The target is a bacterial DUF1844 domain-containing protein.

Target sequence: MEEQQPQSEQATQEEQAQKQPVDVVTFVLWLIDELQAQAWIKMGLWKDPISGELHTDLPQAKIAIDGVAALAEVLKPHITDSQRRDLERLLTDLRLNFVQRSAGG

Starting nanobody, numbered sequentially along the chain: EVQLVESGGGLVQPGGSLRLSCAASGFLLEYFRMSWVRQAPGKGLEWIGRIAVLNLVNYNPSLKSLVTISRDNSKNTLYLQMNSLRAEDTATYYCARSASMFYGYDYWGQGTTVTVSS

Co-folded model of the target and the binder:
């Protein structure tokens, strides 16, 4: 699995994609993607993948949003201006929705 | 309601190129993890790649040189560009949505069929 050549023919190619050393900036961007998904789920705006239902747990949503913000601060000097703007927009959207969900609506 | 509708499939000659579209409705695809997956006749599903927040993209290593995934958030549409097509690329191509890498896809499109033939 350590090559891009057609010798790797298994249907589990996702698990074999890590032949190269991990770029930490890219890795953290994927962590941000996971945390922002959890924020939406815990705000009750996306269905929970296990139950298939909408559930709200605002303390958990806040933890996820704060995690995104902290990781974003670490990444800001290491990403493009475009990525930085998109990240700021994501945080704004998450925070606005958190406030709205906290007010009961 | 969530819907994913693929289009752009058809008959193409070997060496040709094709761009597939996946129109999303009922959600904003910008924040969701979206994947392209294909299934050749009589075969299992093969993951092509995914795009996530901040235009993060990851590809199946065996297909990386042949495909490009992109999206247009203003049209809420995901794209798959395929180049240098070969007969083995004949398949039904699906887009799929996921909220978490820990769990599978919660919504799939109906698929669009690509046939690569002389």
């Amino acid at each position: 699995m350590e090559e891009q050549q057609p010798q790797s023919e298994q249907a589990t190619q996702e698990e074999q994609a890590q032949k190269q050393p991990v770029d930490v900036v890219t890795f953290v961007l994927w962590l941000i993607d996971e945390l922002q998904a959890q924020a939406w789920i815990k705000m009750g705006l996306w269905k929970d993948p296990i139950s298939g239902e909408l559930h709200t747990d605002l303390p958990q949503a806040k933890i996820a949003i704060d995690g995104v913000a902290a990781l974003a601060e670490v990444l800001k000097p290491h990403i493009t201006d475009s990525q930085r703007r998109d990240l700021e927009r994501l945080l704004t959207d998450l925070r606005l929705n958190f406030v709205q969900r906290s007010a009961g609506g | 309601e969530v819907q994913l509708v693929e289009s752009g499939g058809g008959l193409v000659q070997p060496g040709g190129s094709l761009r597939l579209s996946c129109a999303a409705s009922g959600f904003l695809l910008e924040y969701f993890r979206m994947s392209w997956v294909r299934q050749a006749p009589g075969k299992g599903l093969e993951w092509i790649g995914r795009i996530a927040v901040l235009n993060l993209v990851n590809y199946n290593p065996s297909l990386k040189s042949l495909v490009t995934i992109s999206r247009d958030n203003s049209k809420n549409t995901l794209y798959l560009q395929m180049n240098s097509l070969r007969a083995e690329d004949t398949a039904t191509y699906y887009c799929a949505r996921s909220a978490s890498m820990f769990y599978g896809y919660d919504y799939w499109g109906q698929g669009t069929t690509v046939t690569v033939s002389s």

All structures and binding outcomes here are computed predictions, not measurements.

A99P yields a binder predicted to grip the target about as firmly as the starting nanobody. In CDR3, A99 rests against target W46, while proline only grazes target A37, W46 and P49. Hydrogen bonds from binder W47 to target E14 and binder Y107 to target K47 disappear at little apparent cost. The starting nanobody remains the working design.

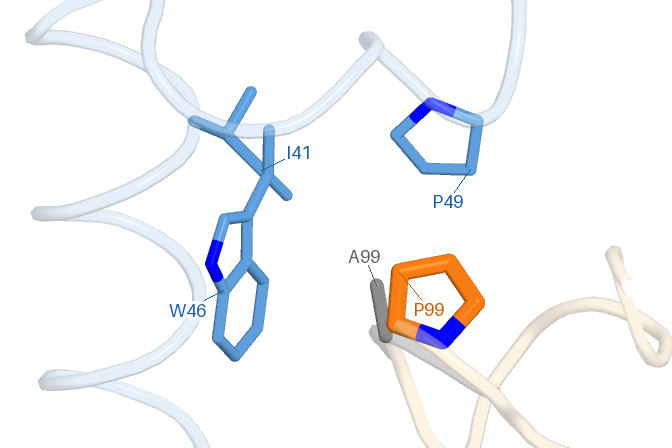
A99P, with the old side chain in gray, the new one in orange, and target I41, W46 and P49 in blue. In every panel, a dashed line is a polar contact in that particular model; only those that persist from model to model count as bonds in the text.

Relative to the working design, Y31L greatly weakens the predicted association. In CDR1, Y31 lies against target W40, W46, L90 and D93, hydrogen-bonds to D93, and makes a backbone hydrogen bond to target Q36. The mutant has no reliable binding pose. Leucine is hydrophobic but lacks the ring and hydroxyl that this site seems to need.

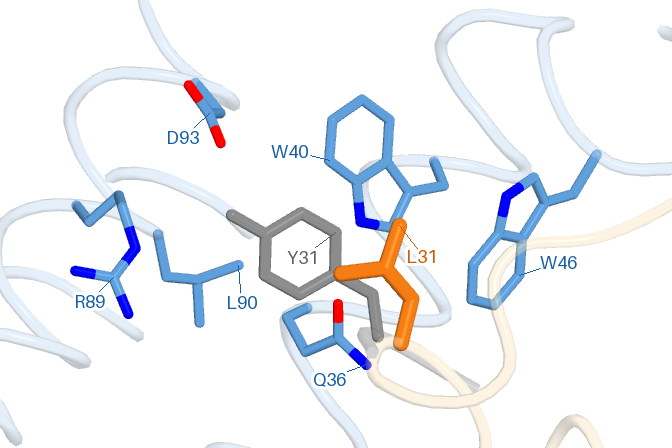
Y31L among target W40, W46, L90 and D93.

Y31D, applied to the working design, yields a far looser binder in the model. The mutant cannot be placed on the target with confidence. Aspartate is probably too short to cover the target tryptophans, and it would put a negative charge near target D93, the tyrosine's hydrogen-bond partner.

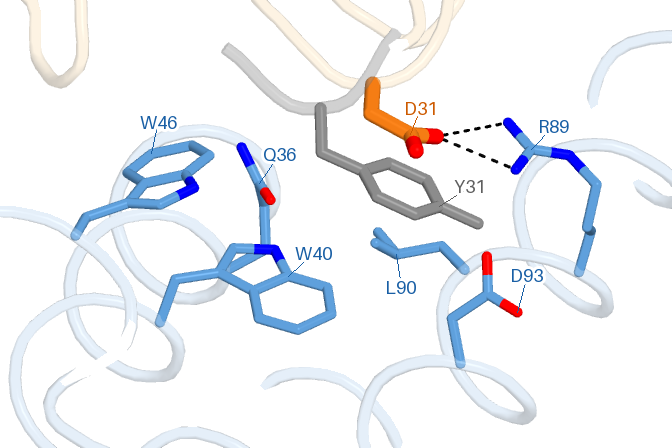
Y31D near target W40, W46, R89 and D93.

With L54Q, predicted binding drops sharply. In CDR2, L54 sits against target D86 and L87, and with glutamine there no trustworthy complex emerges. The two side chains are similar in size, so the likely problem is a polar amide replacing a nonpolar contact with this helix.

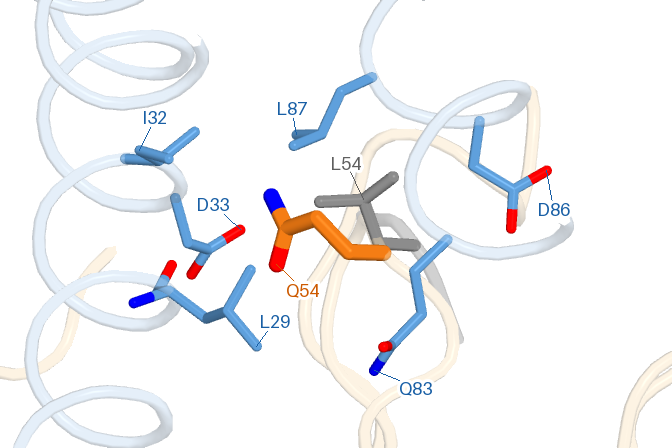
L54Q beside target L29, Q83, D86 and L87.

Y31K yields a binder expected to grip far less firmly than the working design. Lysine could in principle pair with target D93, but the model finds no convincing pose. A complementary charge apparently cannot replace a broad aromatic face against target W40, W46 and L90.

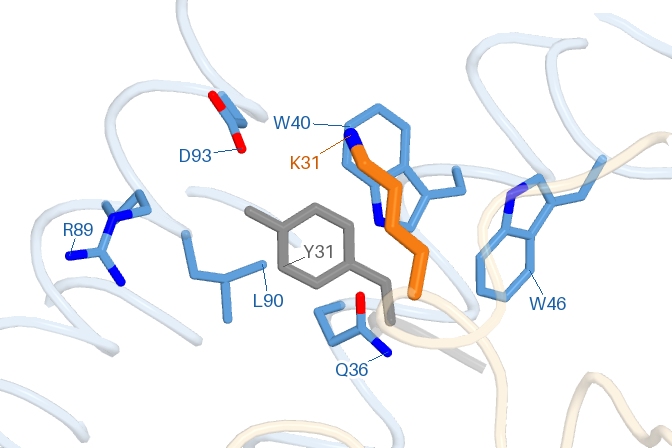
Y31K with target Q36, W40, W46, L90 and D93.

Relative to the working design, R33T severely weakens the computed association. Binder R33, in CDR1, lies along target W30 and forms salt bridges with target D33 and E34. Threonine has neither the reach nor the charge, which may be why the mutant's placement is uncertain.

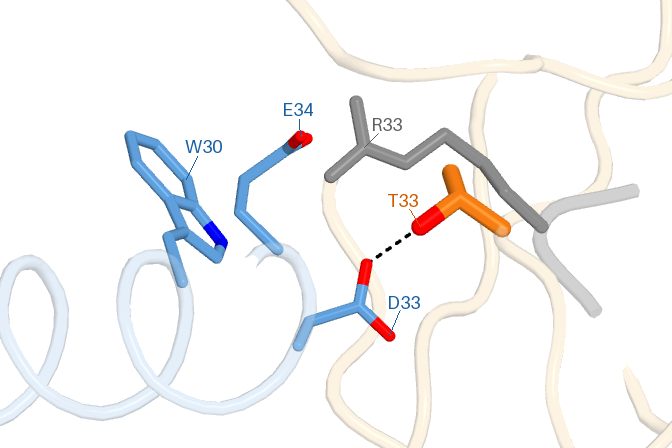
R33T facing target W30, D33 and E34.

F32K and A52I, applied together, yield a binder predicted to be roughly equivalent to the working design. Lysine keeps the phenylalanine's contact with target W46, and isoleucine in CDR2 adds target D33 to the alanine's contact with target W30. The pose shifts, taking binder R33 and R50 off W30 and breaking the hydrogen bond from binder W47 to target E14. Gains and losses may cancel, and the pair is not kept.

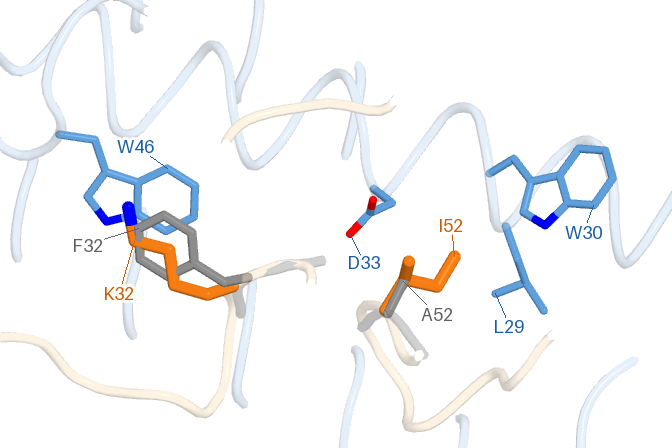
F32K and A52I with target L29, W30, D33 and W46.

With F32Y and A52I, binding rises, per the model. Y32 keeps the contact with target W46, and I52 meets target W30 and D33. As the pose shifts, binder L56 reaches target T26, binder R33 and R50 leave W30, and binder Y107 loses its bond to target K47. The previous mutant also has I52, so tyrosine suits position 32 better than lysine here, perhaps because a ring fits better against tryptophan. The contribution of I52 itself is not isolated. Both mutations enter the working design.

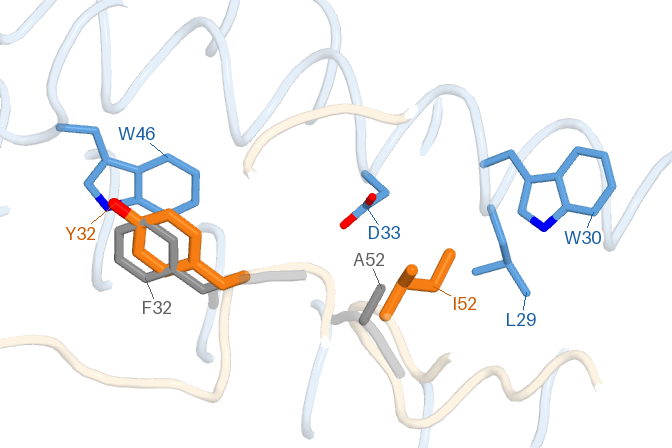
F32Y and A52I with target L29, W30, D33 and W46.

F102R yields a binder predicted to grip more firmly than the working design. In CDR3, phenylalanine simply leans on target E34, whereas arginine keeps that contact and adds a backbone hydrogen bond. Binder R33 also gains a salt bridge to target E14, and binder R50 a hydrogen bond to target Q18. A positive side chain plausibly suits this acidic surface, although R102 forms no salt bridge itself. The mutation is kept.

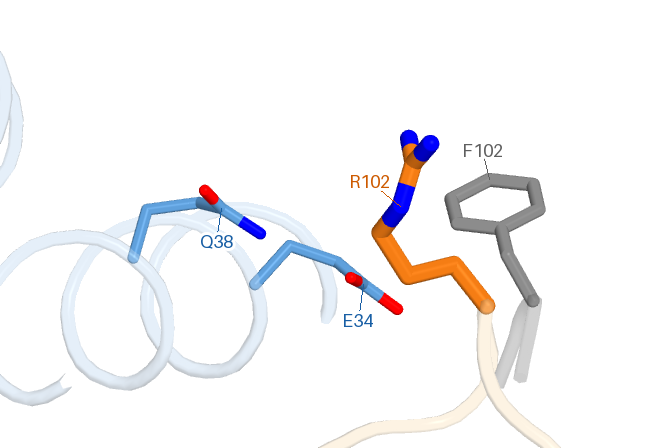
F102R next to target E34 and Q38.

Relative to the working design, M101E weakens the modelled association. This CDR3 position retains its backbone hydrogen bond to target E34 and gains contact with target W30. However, the new links to target E14 and Q18 vanish, as does a backbone bond from binder L45 to target Q13. Added negative charge near E34 may be unfavorable.

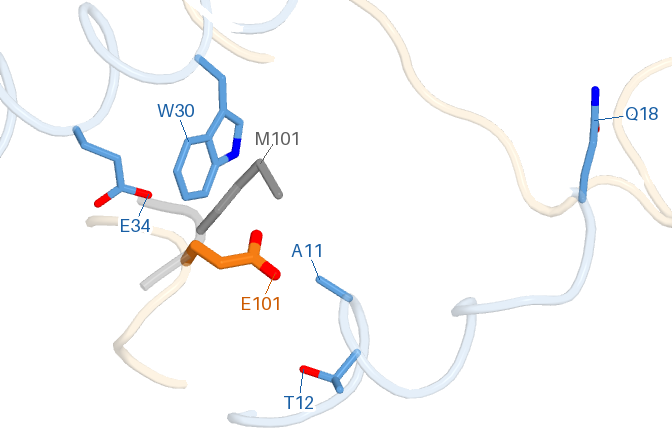
M101E near target Q18, W30 and E34.

I52N, applied to the working design, yields a much looser predicted binder. Isoleucine fits against target W30 and D33, while the asparagine mutant has no dependable pose. Both alanine and isoleucine support a complex, which suggests that this position prefers a nonpolar side chain.

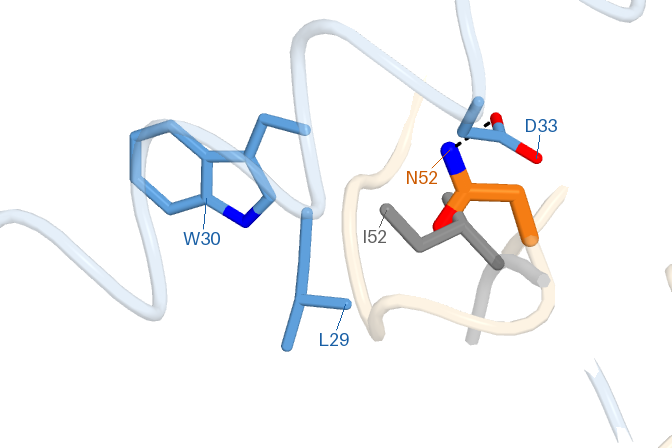
I52N beside target L29, W30 and D33.

With D106T, computed binding falls steeply. Neither residue at this CDR3 position touches the target consistently. Binder R50 loses its bond to target Q18, while binder W47 and Y105 gain contacts with target E14. These changes do not explain so large a loss.

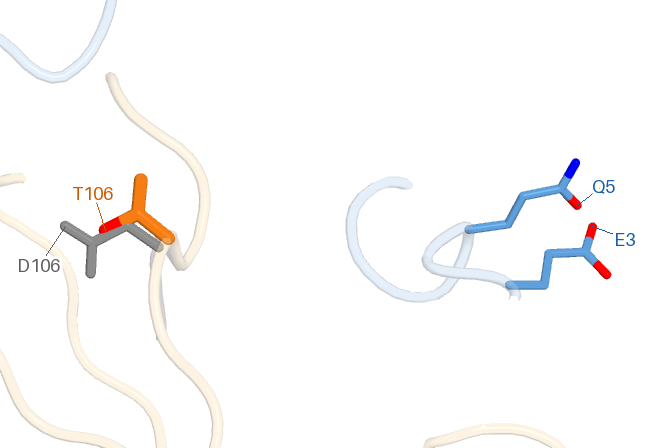
D106T with target E3 and Q5.

D106E yields a binder predicted to hold the target far less firmly than the working design. Glutamate preserves the charge and just brushes target K47, but the links from binder R33 to target E14 and binder R50 to target Q18 are lost. Since threonine also fares badly, aspartate's exact geometry may help shape CDR3.

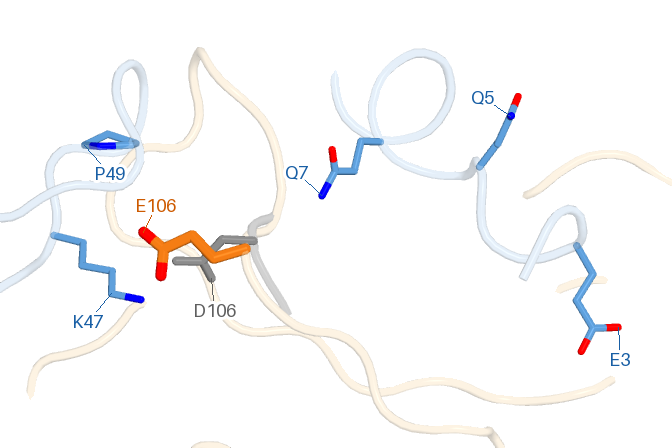
D106E with target Q5, Q7, K47 and P49.

Relative to the working design, Y32F with S100G weakens the predicted association. Phenylalanine still meets target W46, but glycine in CDR3 gives up the serine's hydrogen bond to target E34 and most of its contact there. Binder R50 also loses target Q18. The missing serine bond is a plausible cause, though neither mutation is tested alone.

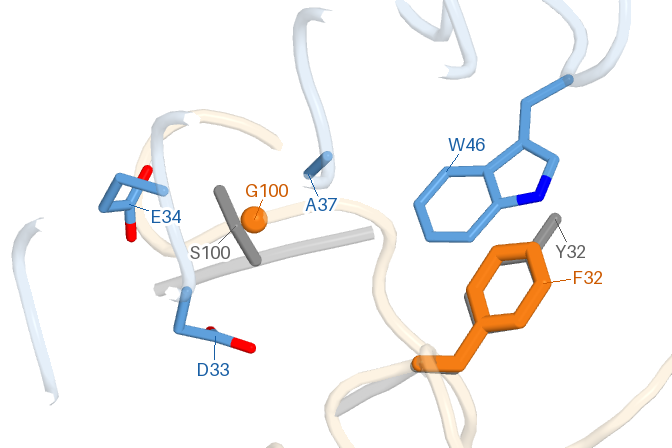
Y32F and S100G near target D33, E34, A37 and W46.

I52A and R102G, applied to the working design, yield a looser binder in the model. Alanine keeps target W30 but no longer reaches target D33, and glycine has no lasting contact where arginine engaged target E34. Binder V53 regains a backbone bond to D33, but binder R33 and R50 lose their links to target E14 and Q18, respectively. Either truncation could be responsible.

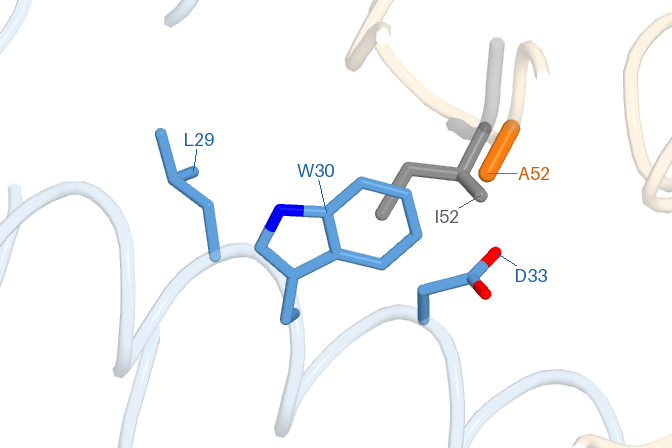
I52A beside target L29, W30 and D33.

With Y103R, predicted binding drops. In CDR3, Y103 hydrogen-bonds to target Q38 and rests on target loop residues P49 and I50. Arginine keeps the loop contacts but bonds to the backbone of P49 instead, and binder S100 loses its bond to target E34, among other changes. The tyrosine may position CDR3 better, so positive charge does not help everywhere.

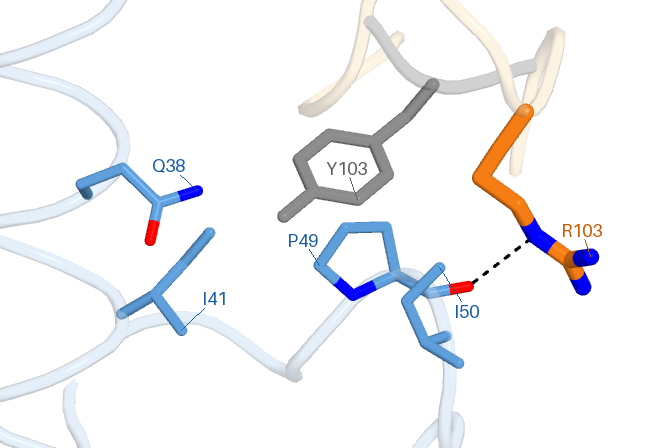
Y103R among target Q38, I41, P49 and I50.

Y31N with Y32H yields a binder expected to grip far less firmly than the working design. Both new residues touch target W46, and N31 keeps the backbone bond to target Q36. The contacts with target W40, L90 and D93 are gone, however. That fits the other losses at position 31, although histidine may contribute.

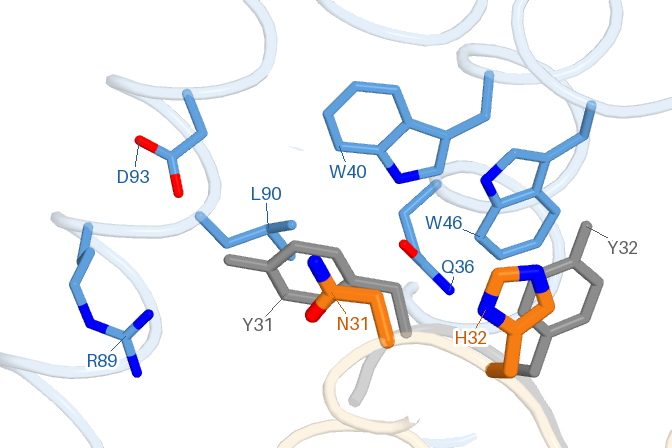
Y31N and Y32H with target Q36, W40, W46, L90 and D93.

Relative to the working design, A99P with Y105P weakens the computed association. P99 again only skims the target. In CDR3, Y105 lies against target Q10 and hydrogen-bonds to target E14, whereas P105 contacts target Q7 instead. The earlier neutral result for A99P points toward Y105P as the cause, but it comes from a different background.

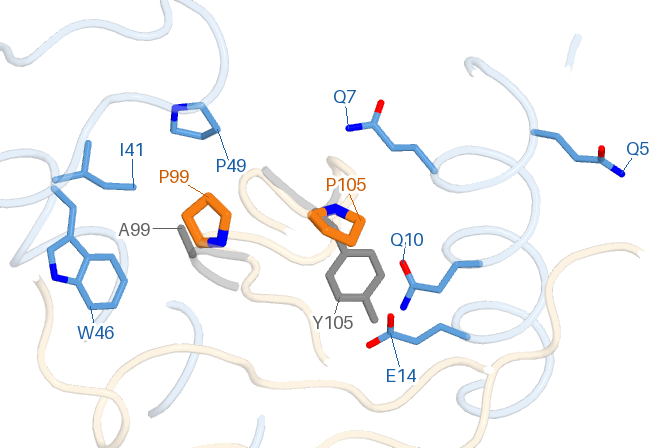
A99P and Y105P with target Q7, Q10, E14, W46 and P49.

R50Y, applied to the working design, yields a tighter predicted binder. In CDR2, R50 forms a salt bridge with target E14 and a hydrogen bond with target Q18, while tyrosine only lightly touches target Q18 and W30. Elsewhere, binder W47 gains a hydrogen bond to E14 and binder L54 reaches target L29, though binder E30 comes close to the like-charged target D86. The tyrosine's own contacts do not explain the gain, which may come from its neighbors settling differently. The mutation is kept.

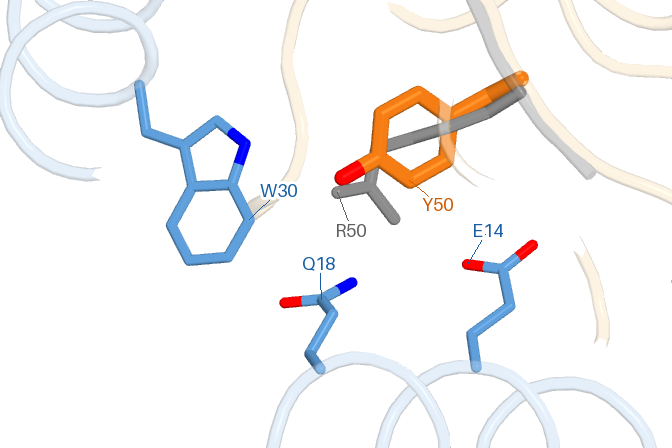
R50Y near target E14, Q18 and W30.

The best design carries F32Y, R50Y, A52I and F102R. It has a confidently modelled interface and is predicted to bind far better than the starting nanobody.

Final sequence: EVQLVESGGGLVQPGGSLRLSCAASGFLLEYYRMSWVRQAPGKGLEWIGYIIVLNLVNYNPSLKSLVTISRDNSKNTLYLQMNSLRAEDTATYYCARSASMRYGYDYWGQGTTVTVSS

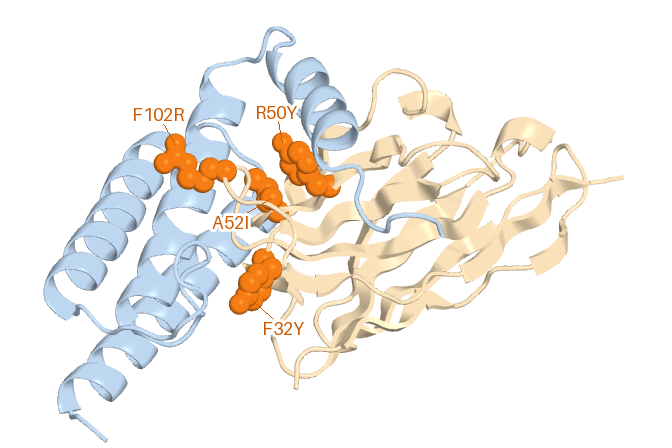
The final complex, with the target in pale blue, the binder in pale orange, and side chains that differ from the start as orange spheres.

The predictions favor a binder with tyrosine at position 31, covering target W40, W46 and L90 and hydrogen-bonding to target D93. Beside it, they favor an aromatic residue at 32, tyrosine in the best design. In CDR2 they favor nonpolar I52 and L54 against the target helices, and tyrosine over arginine at 50. The target's acidic residues are best met by binder R33, which ends up paired with target E14, and by binder S100, M101 and R102, all hydrogen-bonded to target E34. Binder Y103 and Y105 extend the interface to the target's P49 loop and to its Q10 and E14.

The predictions argue against replacing binder Y31 with aliphatic, small polar or charged residues, putting amides at 52 or 54, removing the long positive side chain at 33, adding an acid at 101, or trading Y103 for arginine. They also favor keeping binder D106, which makes no steady contact with the target yet tolerates neither threonine nor glutamate.